The target is a type II toxin-antitoxin system RelE/ParE family toxin from Pseudorhizobium.

Target sequence: MAPRPILFSRLARHDLMNIWEWVATTSGDARASLVLSAIERGIFRLKDYPYLGPAKPEIAADARMLVVQRWLVLYTASDADIRIVRVVDGALDQDIIEWTTDFP

Starting nanobody, numbered sequentially along the chain: QVQLVESGGGLVQPGGRLRLSCAASGFTSSILLTQWYRQSPGTERELVAAIWAFAGDTDYGDSVKGRFTISRDNAKTTVYLEMNSLKPEDTATYYCSAITFFPDYWGRGTQVTVSS

Here is the predicted structure of the unmutated complex.
């Protein structure tokens, strides 16, 4: 089976940048790198286990959610690709999470 | 200025080896994933290898697994593709790509030709 590409929405990229900046400012660059490493490792598992995160139709029809430490990786999986839609703090109110289809 | 510059391509005999380099400049901690793609005339672009910038995990296309190795230097500014046991079907233009916080970048490509 051909490997699925992993794509990031514009909002997911901003989410990751904001996580980096927040952690780097509060705890230093080394800690920020470890946080990003954990998120990337969680996303990497989706290559082999695309349906690892349970379905979350209350967020969007094809939404799935993978928990990585305190972070929620919101994504879709299909035969064609894995699309990372958002990466948000688990303490945020999930009712207000903006879902997007804007991928570069 | 932001750049990805590939080097190390060339003409090599079957069974030979090459090392491609992808030198990144103008980025720092903004890269999430670096990838090598290849494309030969009349075919679709093919993912060859990938390395995750923070986690360091690697992945390979089925056609190159066991023969190619992706790696990076300690400063994370250059990504390498070590190609061993090269075959004529590996002949292609090889492209380096970086997925960043925003946007994606592509190099201009480097030609690899494997022929007797």
């Amino acid at each position: 089976m051909a490997p699925r590409p992993i794509l990031f929405s514009r909002l997911a990229r901003h989410d990751l940048m904001n996580i980096w900046e927040w952690v780097a400012t509060t705890s230093g660059d080394a800690r920020a790198s470890l946080v990003l490493s954990a998120i990337e490792r969680g996303i990497f598992r989706l290559k082999d286990y695309p349906y690892l995160g349970p379905a979350k139709p209350e967020i969007a029809a094809d939404a799935r959610m993978l928990v990585v430490q305190r972070w929620l990786v919101l994504y879709t999986a299909s035969d064609a690709d894995i699309r990372i839609v958002r990466v948000v703090d688990g303490a945020l109110d999930q009712d207000i999470i903006e879902w997007t289809t804007d991928f570069p | 200025q932001v750049q990805l510059v590939e080097s190390g391509g060339g003409l090599v005999q079957p069974g030979g080896r090459l090392r491609l380099s992808c030198a990144a400049s103008g980025f720092t901690s903004s890269i999430l994933l670096t990838q090598w793609y290849r494309q030969s005339p009349g075919t679709e672009r093919e993912l060859v290898a990938a390395i995750w910038a923070f986690a360091g995990d690697t992945d390979y296309g089925d056609s190159v697994k066991g023969r190619f190795t992706i790696s990076r230097d300690n400063a994370k500014t250059t990504v390498y593709l070590e190609m061993n046991s090269l075959k004529p079907e590996d002949t292609a233009t090889y492209y380096c790509s970086a997925i960043t916080f925003f946007p994606d970048y592509w190099g201009r490509g480097t030609q690899v030709t494997v022929s007797s």

Every structure and effect on binding described here comes from computation, not from experiment.

## Variant 1: Phe101Tyr

With Phe101Tyr, the modelled interface deteriorates. In the binder's CDR3, Phe101 lies against Leu16, Met17 and Trp20 on a target helix, whereas tyrosine keeps only Met17. The added hydroxyl probably suits this hydrophobic patch poorly, and the starting design remains the baseline.

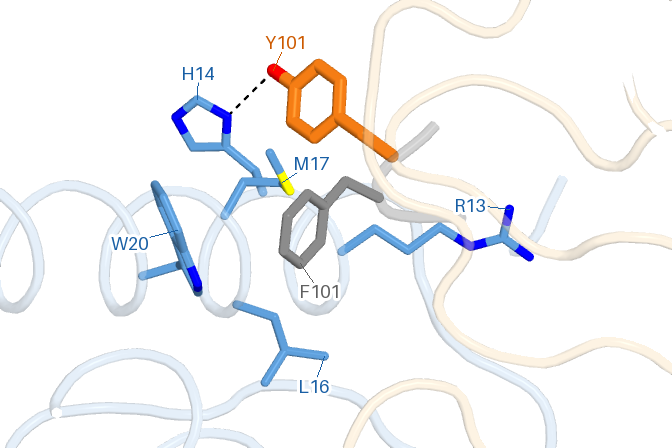
Phe101Tyr near target Leu16, Met17 and Trp20, with the old side chain gray, the new one orange and target residues blue. Throughout, dashed lines are the polar contacts of just the one model drawn; the text follows the consensus of the predictions, so the two can differ.

## Variant 2: Ala55Ser

Ala55Ser improves the modelled interface and becomes part of the baseline. In CDR2, alanine touches target Arg41 and makes backbone hydrogen bonds to Glu40 and Arg41. Serine keeps the Glu40 bond and trades Arg41 for contact with target Ser37. A small polar side chain may suit this polar stretch of helix, though the contacts alone do not explain the gain.

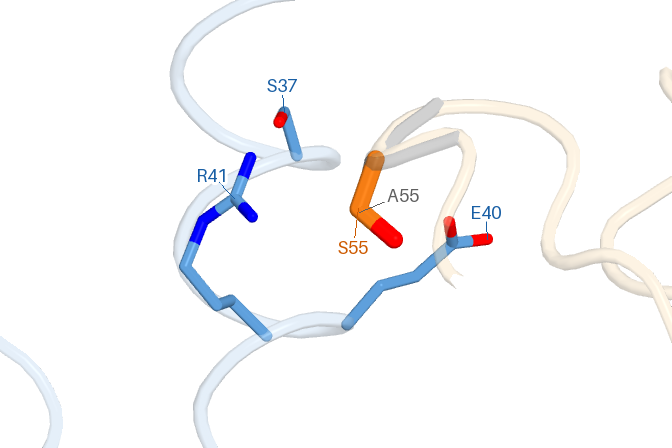
Ala55Ser with target Ser37, Glu40 and Arg41.

## Variant 3: Phe101His

The modelled interface deteriorates with Phe101His. Histidine touches target His14 and Met17 and hydrogen-bonds to His14, but gives up Leu16 and Trp20. The new bond apparently cannot repay the lost hydrophobic contact.

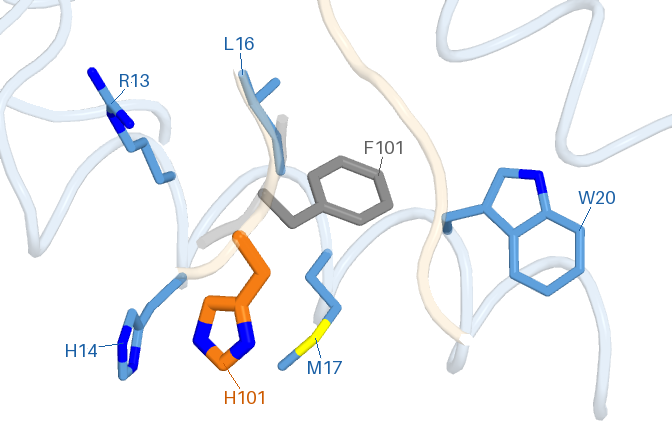
Phe101His with target His14, Leu16, Met17 and Trp20.

## Variant 4: Asp57Tyr

Asp57Tyr makes the modelled interface worse. The CDR2 aspartate forms a salt bridge with target Arg41 and touches Phe44; tyrosine contacts both but has no charge to pair. Binder Ser55 gains a hydrogen bond to target Glu40, while binder Leu32 loses target Leu16. Either loss could account for the decline.

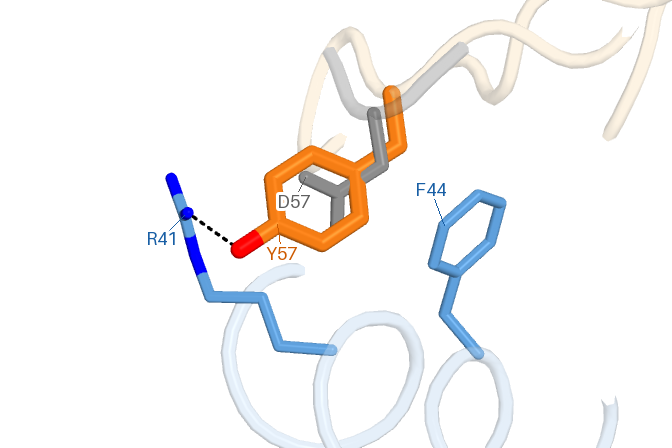
Asp57Tyr with target Arg41 and Phe44.

## Variant 5: Ser55Glu

After Ser55Glu, the modelled interface deteriorates sharply. Serine sits against target Ser37 and bonds through its backbone to Glu40, but the variant cannot be placed reliably, so its contacts are unknown. A longer, acidic side chain could crowd the helix or repel Glu40.

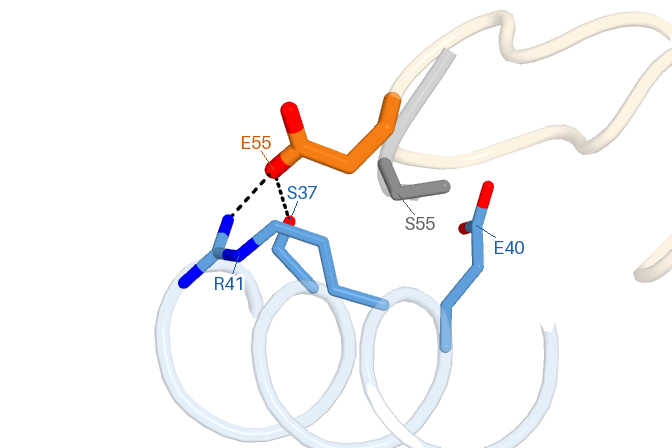
Ser55Glu with target Ser37, Glu40 and Arg41.

## Variant 6: Ser55Asp + Ile99Trp

Ser55Asp + Ile99Trp also causes a large deterioration in the modelled interface, again leaving no trustworthy binding arrangement. Aspartate brings negative charge to the position beside target Glu40. Tryptophan adds bulk in CDR3, where isoleucine only grazes target Ile6, Phe8 and Arg13. The previous variant casts suspicion on the acid, but either swap could be responsible.

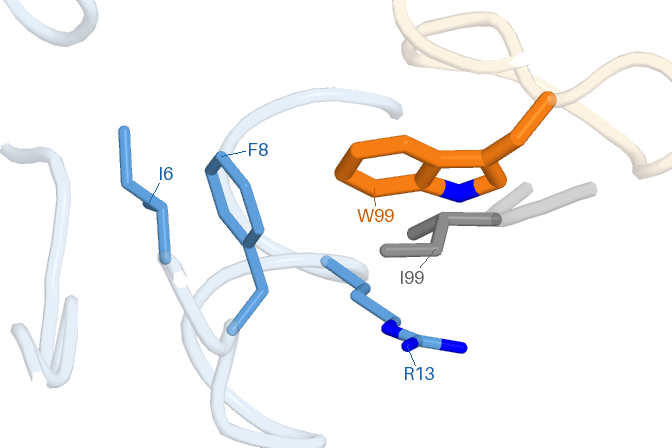
Ile99Trp with target Ile6, Phe8 and Arg13.

## Variant 7: Phe102Pro

With Phe102Pro, the modelled interface worsens. This CDR3 phenylalanine touches target Met17 and makes a backbone hydrogen bond to Arg13. Proline loses both and merely brushes target Arg10, Arg13 and Pro104. Its ring removes the backbone NH and restricts the loop's shape, which may explain the cost.

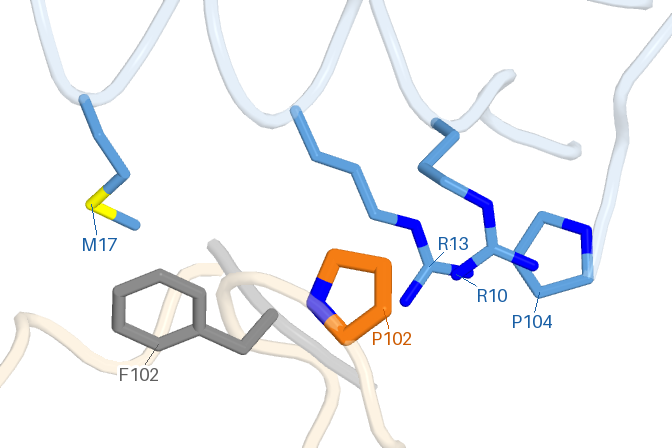
Phe102Pro with target Arg10, Arg13, Met17 and Pro104.

## Variant 8: Phe101Tyr

On the baseline containing Ser55, Phe101Tyr again degrades the modelled interface. This time tyrosine holds target Leu16 as well as Met17, but still loses Trp20. The repeated result suggests that this patch prefers a wholly nonpolar ring.

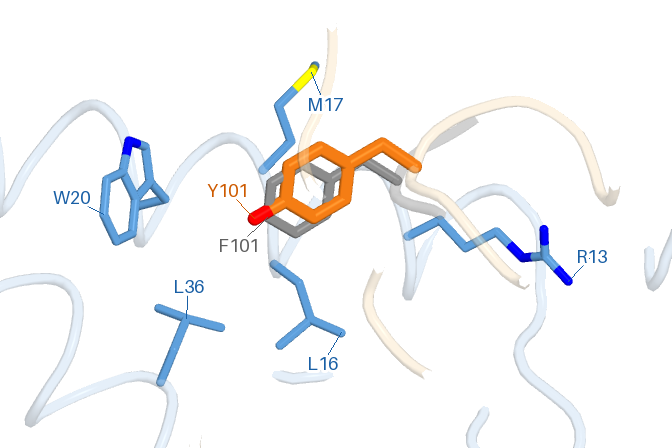
Phe101Tyr with target Arg13, Leu16, Met17, Trp20 and Leu36.

## Variant 9: Phe54His

Phe54His leaves the modelled interface about the same. In CDR2, both rings nestle among target Trp20, Ser33, Leu36, Ser37 and Glu40, with a backbone hydrogen bond to Glu40. Histidine adds a hydrogen bond to Ser33, perhaps offsetting its lower hydrophobicity. The baseline keeps phenylalanine.

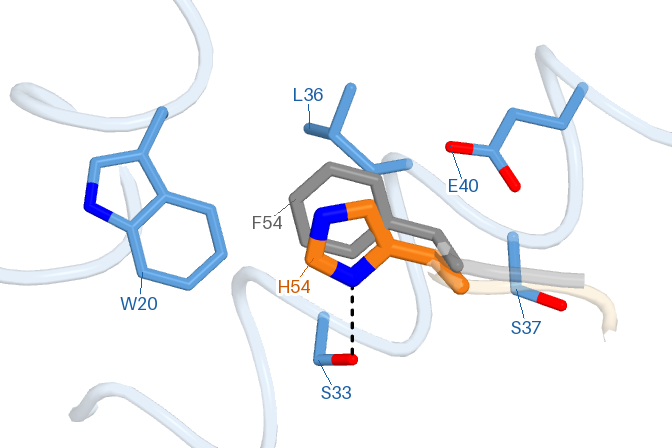
Phe54His with target Trp20, Ser33, Leu36, Ser37 and Glu40.

## Variant 10: Ala53Ser + Phe102Ser

The modelled interface holds steady with Ala53Ser + Phe102Ser, and neither swap is kept. At CDR2 position 53, both residues only skim target Glu40. Ser102 loses target Met17 but, unlike proline, retains the backbone bond to Arg13. The backbone at 102 may therefore matter more than the ring.

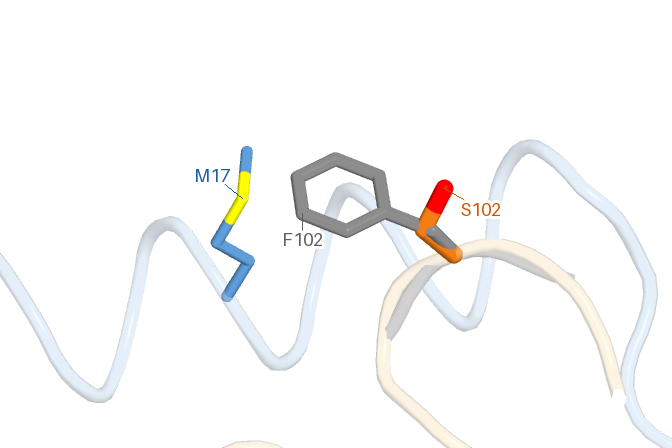
Phe102Ser with target Met17.

## Variant 11: Thr58Tyr

Thr58Tyr has little effect on the modelled interface and is not retained. Both side chains at this CDR2 position make only marginal contact with target Phe44, so the larger ring seems to find nothing useful to cover.

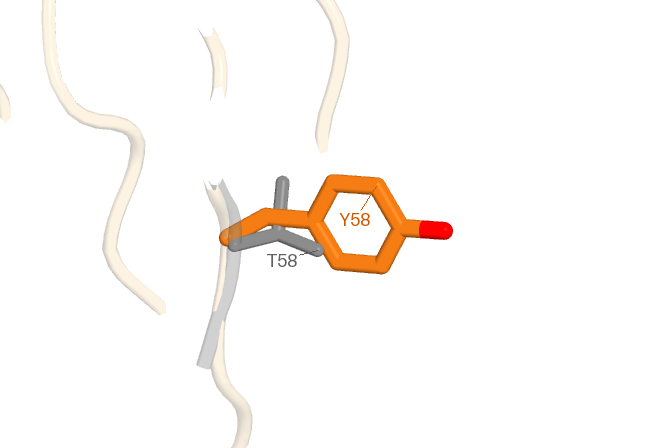
Thr58Tyr, with no target residue close enough to be drawn.

## Variant 12: Pro103Gly

With Pro103Gly, the modelled interface improves, and the swap joins the baseline. The CDR3 proline scarcely reaches target Arg13, while glycine makes a backbone hydrogen bond to it. Added flexibility plausibly lets the loop adopt the necessary geometry. The gain comes even though binder Phe101 loses contact with target Trp20.

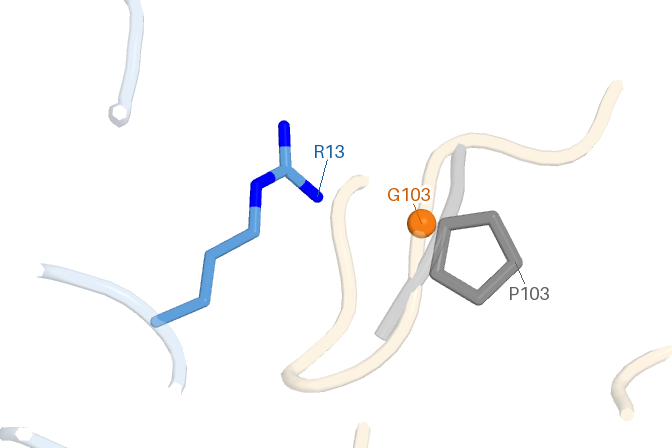
Pro103Gly with target Arg13.

## Variant 13: Asp59Arg

Asp59Arg severely degrades the modelled interface. At the end of CDR2, aspartate lies against target Lys47 and forms a salt bridge with it. Arginine instead touches target Pro3 and hydrogen-bonds to the backbone of Arg4, while binder Asp62 loses target Met1. Replacing an attractive charge pair with like charges is the likely cause.

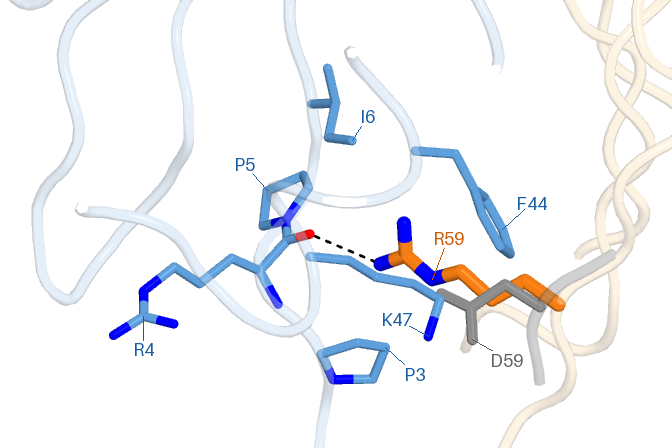
Asp59Arg with target Pro3, Arg4, Phe44 and Lys47.

## Variant 14: Ala53His + Phe54Tyr

Ala53His + Phe54Tyr improves the modelled interface, and both swaps enter the baseline. His53 makes a backbone hydrogen bond to target Glu40, which alanine hardly reached. Tyr54 preserves phenylalanine's contacts, including backbone bonds to target Ser37 and Glu40, and adds a hydrogen bond to Trp20.

Elsewhere, binder Ser29 and Phe101 gain contact with target Trp20, and binder Ser55 with Glu40. The site seems able to use a polar group on an aromatic ring, but neither swap can be credited alone.

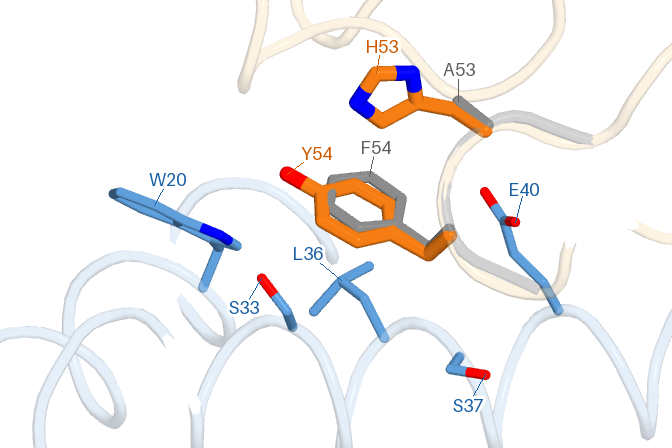
Ala53His + Phe54Tyr with target Trp20, Ser33, Leu36, Ser37 and Glu40.

## Variant 15: Phe102Leu

The modelled interface is essentially unchanged by Phe102Leu, so phenylalanine stays. Leucine makes only faint contact with target Met17, where the ring rested. As with serine, loosening this contact appears to cost little.

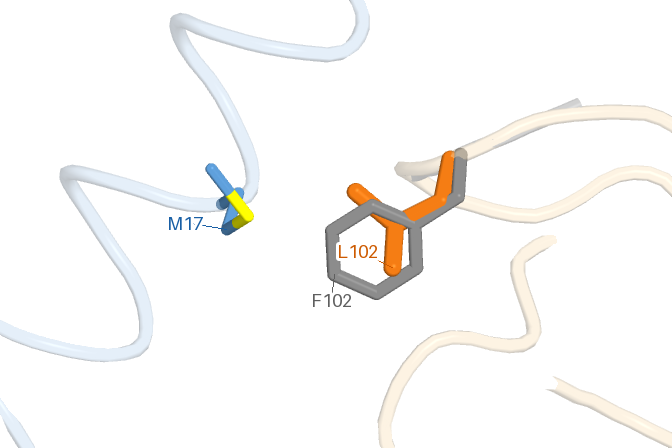
Phe102Leu with target Met17.

## Variant 16: His53Val + Tyr54Arg

With His53Val + Tyr54Arg, the modelled interface deteriorates greatly. Valine loses the backbone bond to target Glu40. Arg54 gains a salt bridge with Glu40 but loses all contact with target Trp20 and the backbone bond to Ser37. Binder Ser55 also loses its close fit against Ser37 and Glu40. The swaps cannot be separated, but a new charge pair does not seem to compensate for the disturbed CDR2 fit.

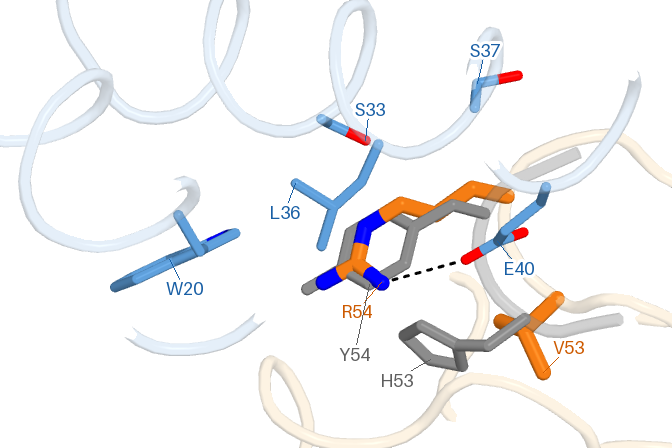
His53Val + Tyr54Arg with target Trp20, Ser33, Leu36, Ser37 and Glu40.

## Variant 17: Asp104Ser

Asp104Ser leaves the modelled interface roughly level and is not carried forward. The CDR3 aspartate forms a salt bridge with target Arg13, whereas serine has no lasting contact. Binder Thr100 also loses its backbone bond to Arg13. The contacts do not explain why these losses cost so little.

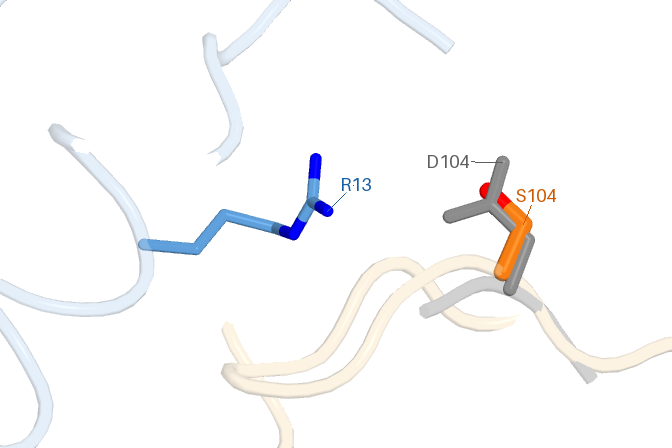
Asp104Ser with target Arg13.

## Variant 18: Ser29Gly + Thr58Ser

Ser29Gly + Thr58Ser makes no appreciable difference to the modelled interface, and the baseline stands. Glycine in CDR1 gives up serine's contact with target Trp20, while position 58 still only brushes target Phe44. Binder Ser55 also loses its close contact with target Glu40. These interactions appear peripheral.

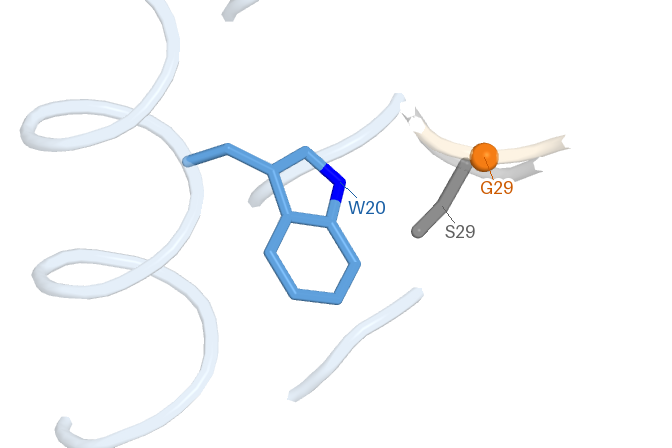
Ser29Gly with target Trp20.

## Variant 19: Tyr54Phe + Phe101Ile

Tyr54Phe + Phe101Ile brings a steep deterioration in the modelled interface. Phe54 stays in place but loses the hydrogen bond to target Trp20 and the backbone bond to Ser37. Ile101 keeps only target Met17, abandoning Leu16 and Trp20. Binder Ser29 loses Trp20 and Ser55 loses close contact with Glu40, although framework Leu47 gains target Pro3. Loosening the hold on Trp20 from several sides may explain the drop, without singling out either swap.

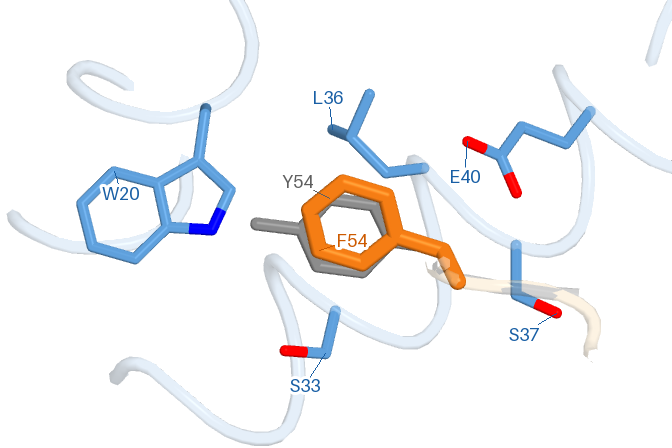
Tyr54Phe with target Trp20, Ser33, Leu36, Ser37 and Glu40.

## The resulting design

The best design carries Ala53His + Phe54Tyr + Ala55Ser + Pro103Gly. Its modelled interface is far better than the starting one and is predicted with confidence.

Final sequence: QVQLVESGGGLVQPGGRLRLSCAASGFTSSILLTQWYRQSPGTERELVAAIWHYSGDTDYGDSVKGRFTISRDNAKTTVYLEMNSLKPEDTATYYCSAITFFGDYWGRGTQVTVSS

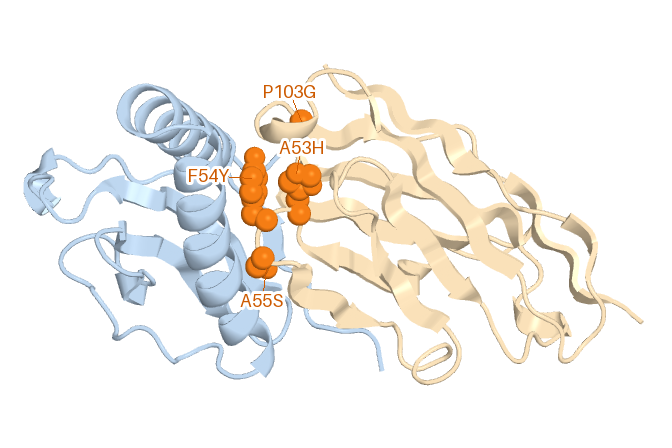
The whole final complex, with the target pale blue, the binder pale orange and side chains that differ from the start as orange spheres.

## What this target wants from a binder

The predictions favor aromatic coverage of the target's hydrophobic surface. Binder Phe101 covers target Leu16, Met17 and Trp20, and every variant replacing it fares worse. Position 54 suits a ring among target Trp20, Ser33, Leu36, Ser37 and Glu40, with tyrosine alongside His53 the best combination tried. Binder Trp52 spans target Ile6, Phe8, Glu40, Ile43 and Phe44, and Leu32 meets Phe8 and Leu16, although neither binder position is varied.

Around this core, the models prefer a small, neutral serine at binder position 55 and glycine at 103, where the backbone can engage target Arg13. They also favor Asp59 opposite target Lys47, and aspartate over tyrosine at 57, although the latter's salt bridge to Arg41 is absent from the final model. Binder positions 29, 58 and 104 look tolerant of the swaps tried, as does 102 apart from proline.

The predictions argue against an acid at binder position 55, arginine at 59, proline at 102, polar rings at 101, and the pairing of Val53 with Arg54. A new hydrogen bond or salt bridge does not appear worth sacrificing the aromatic fit around target Trp20.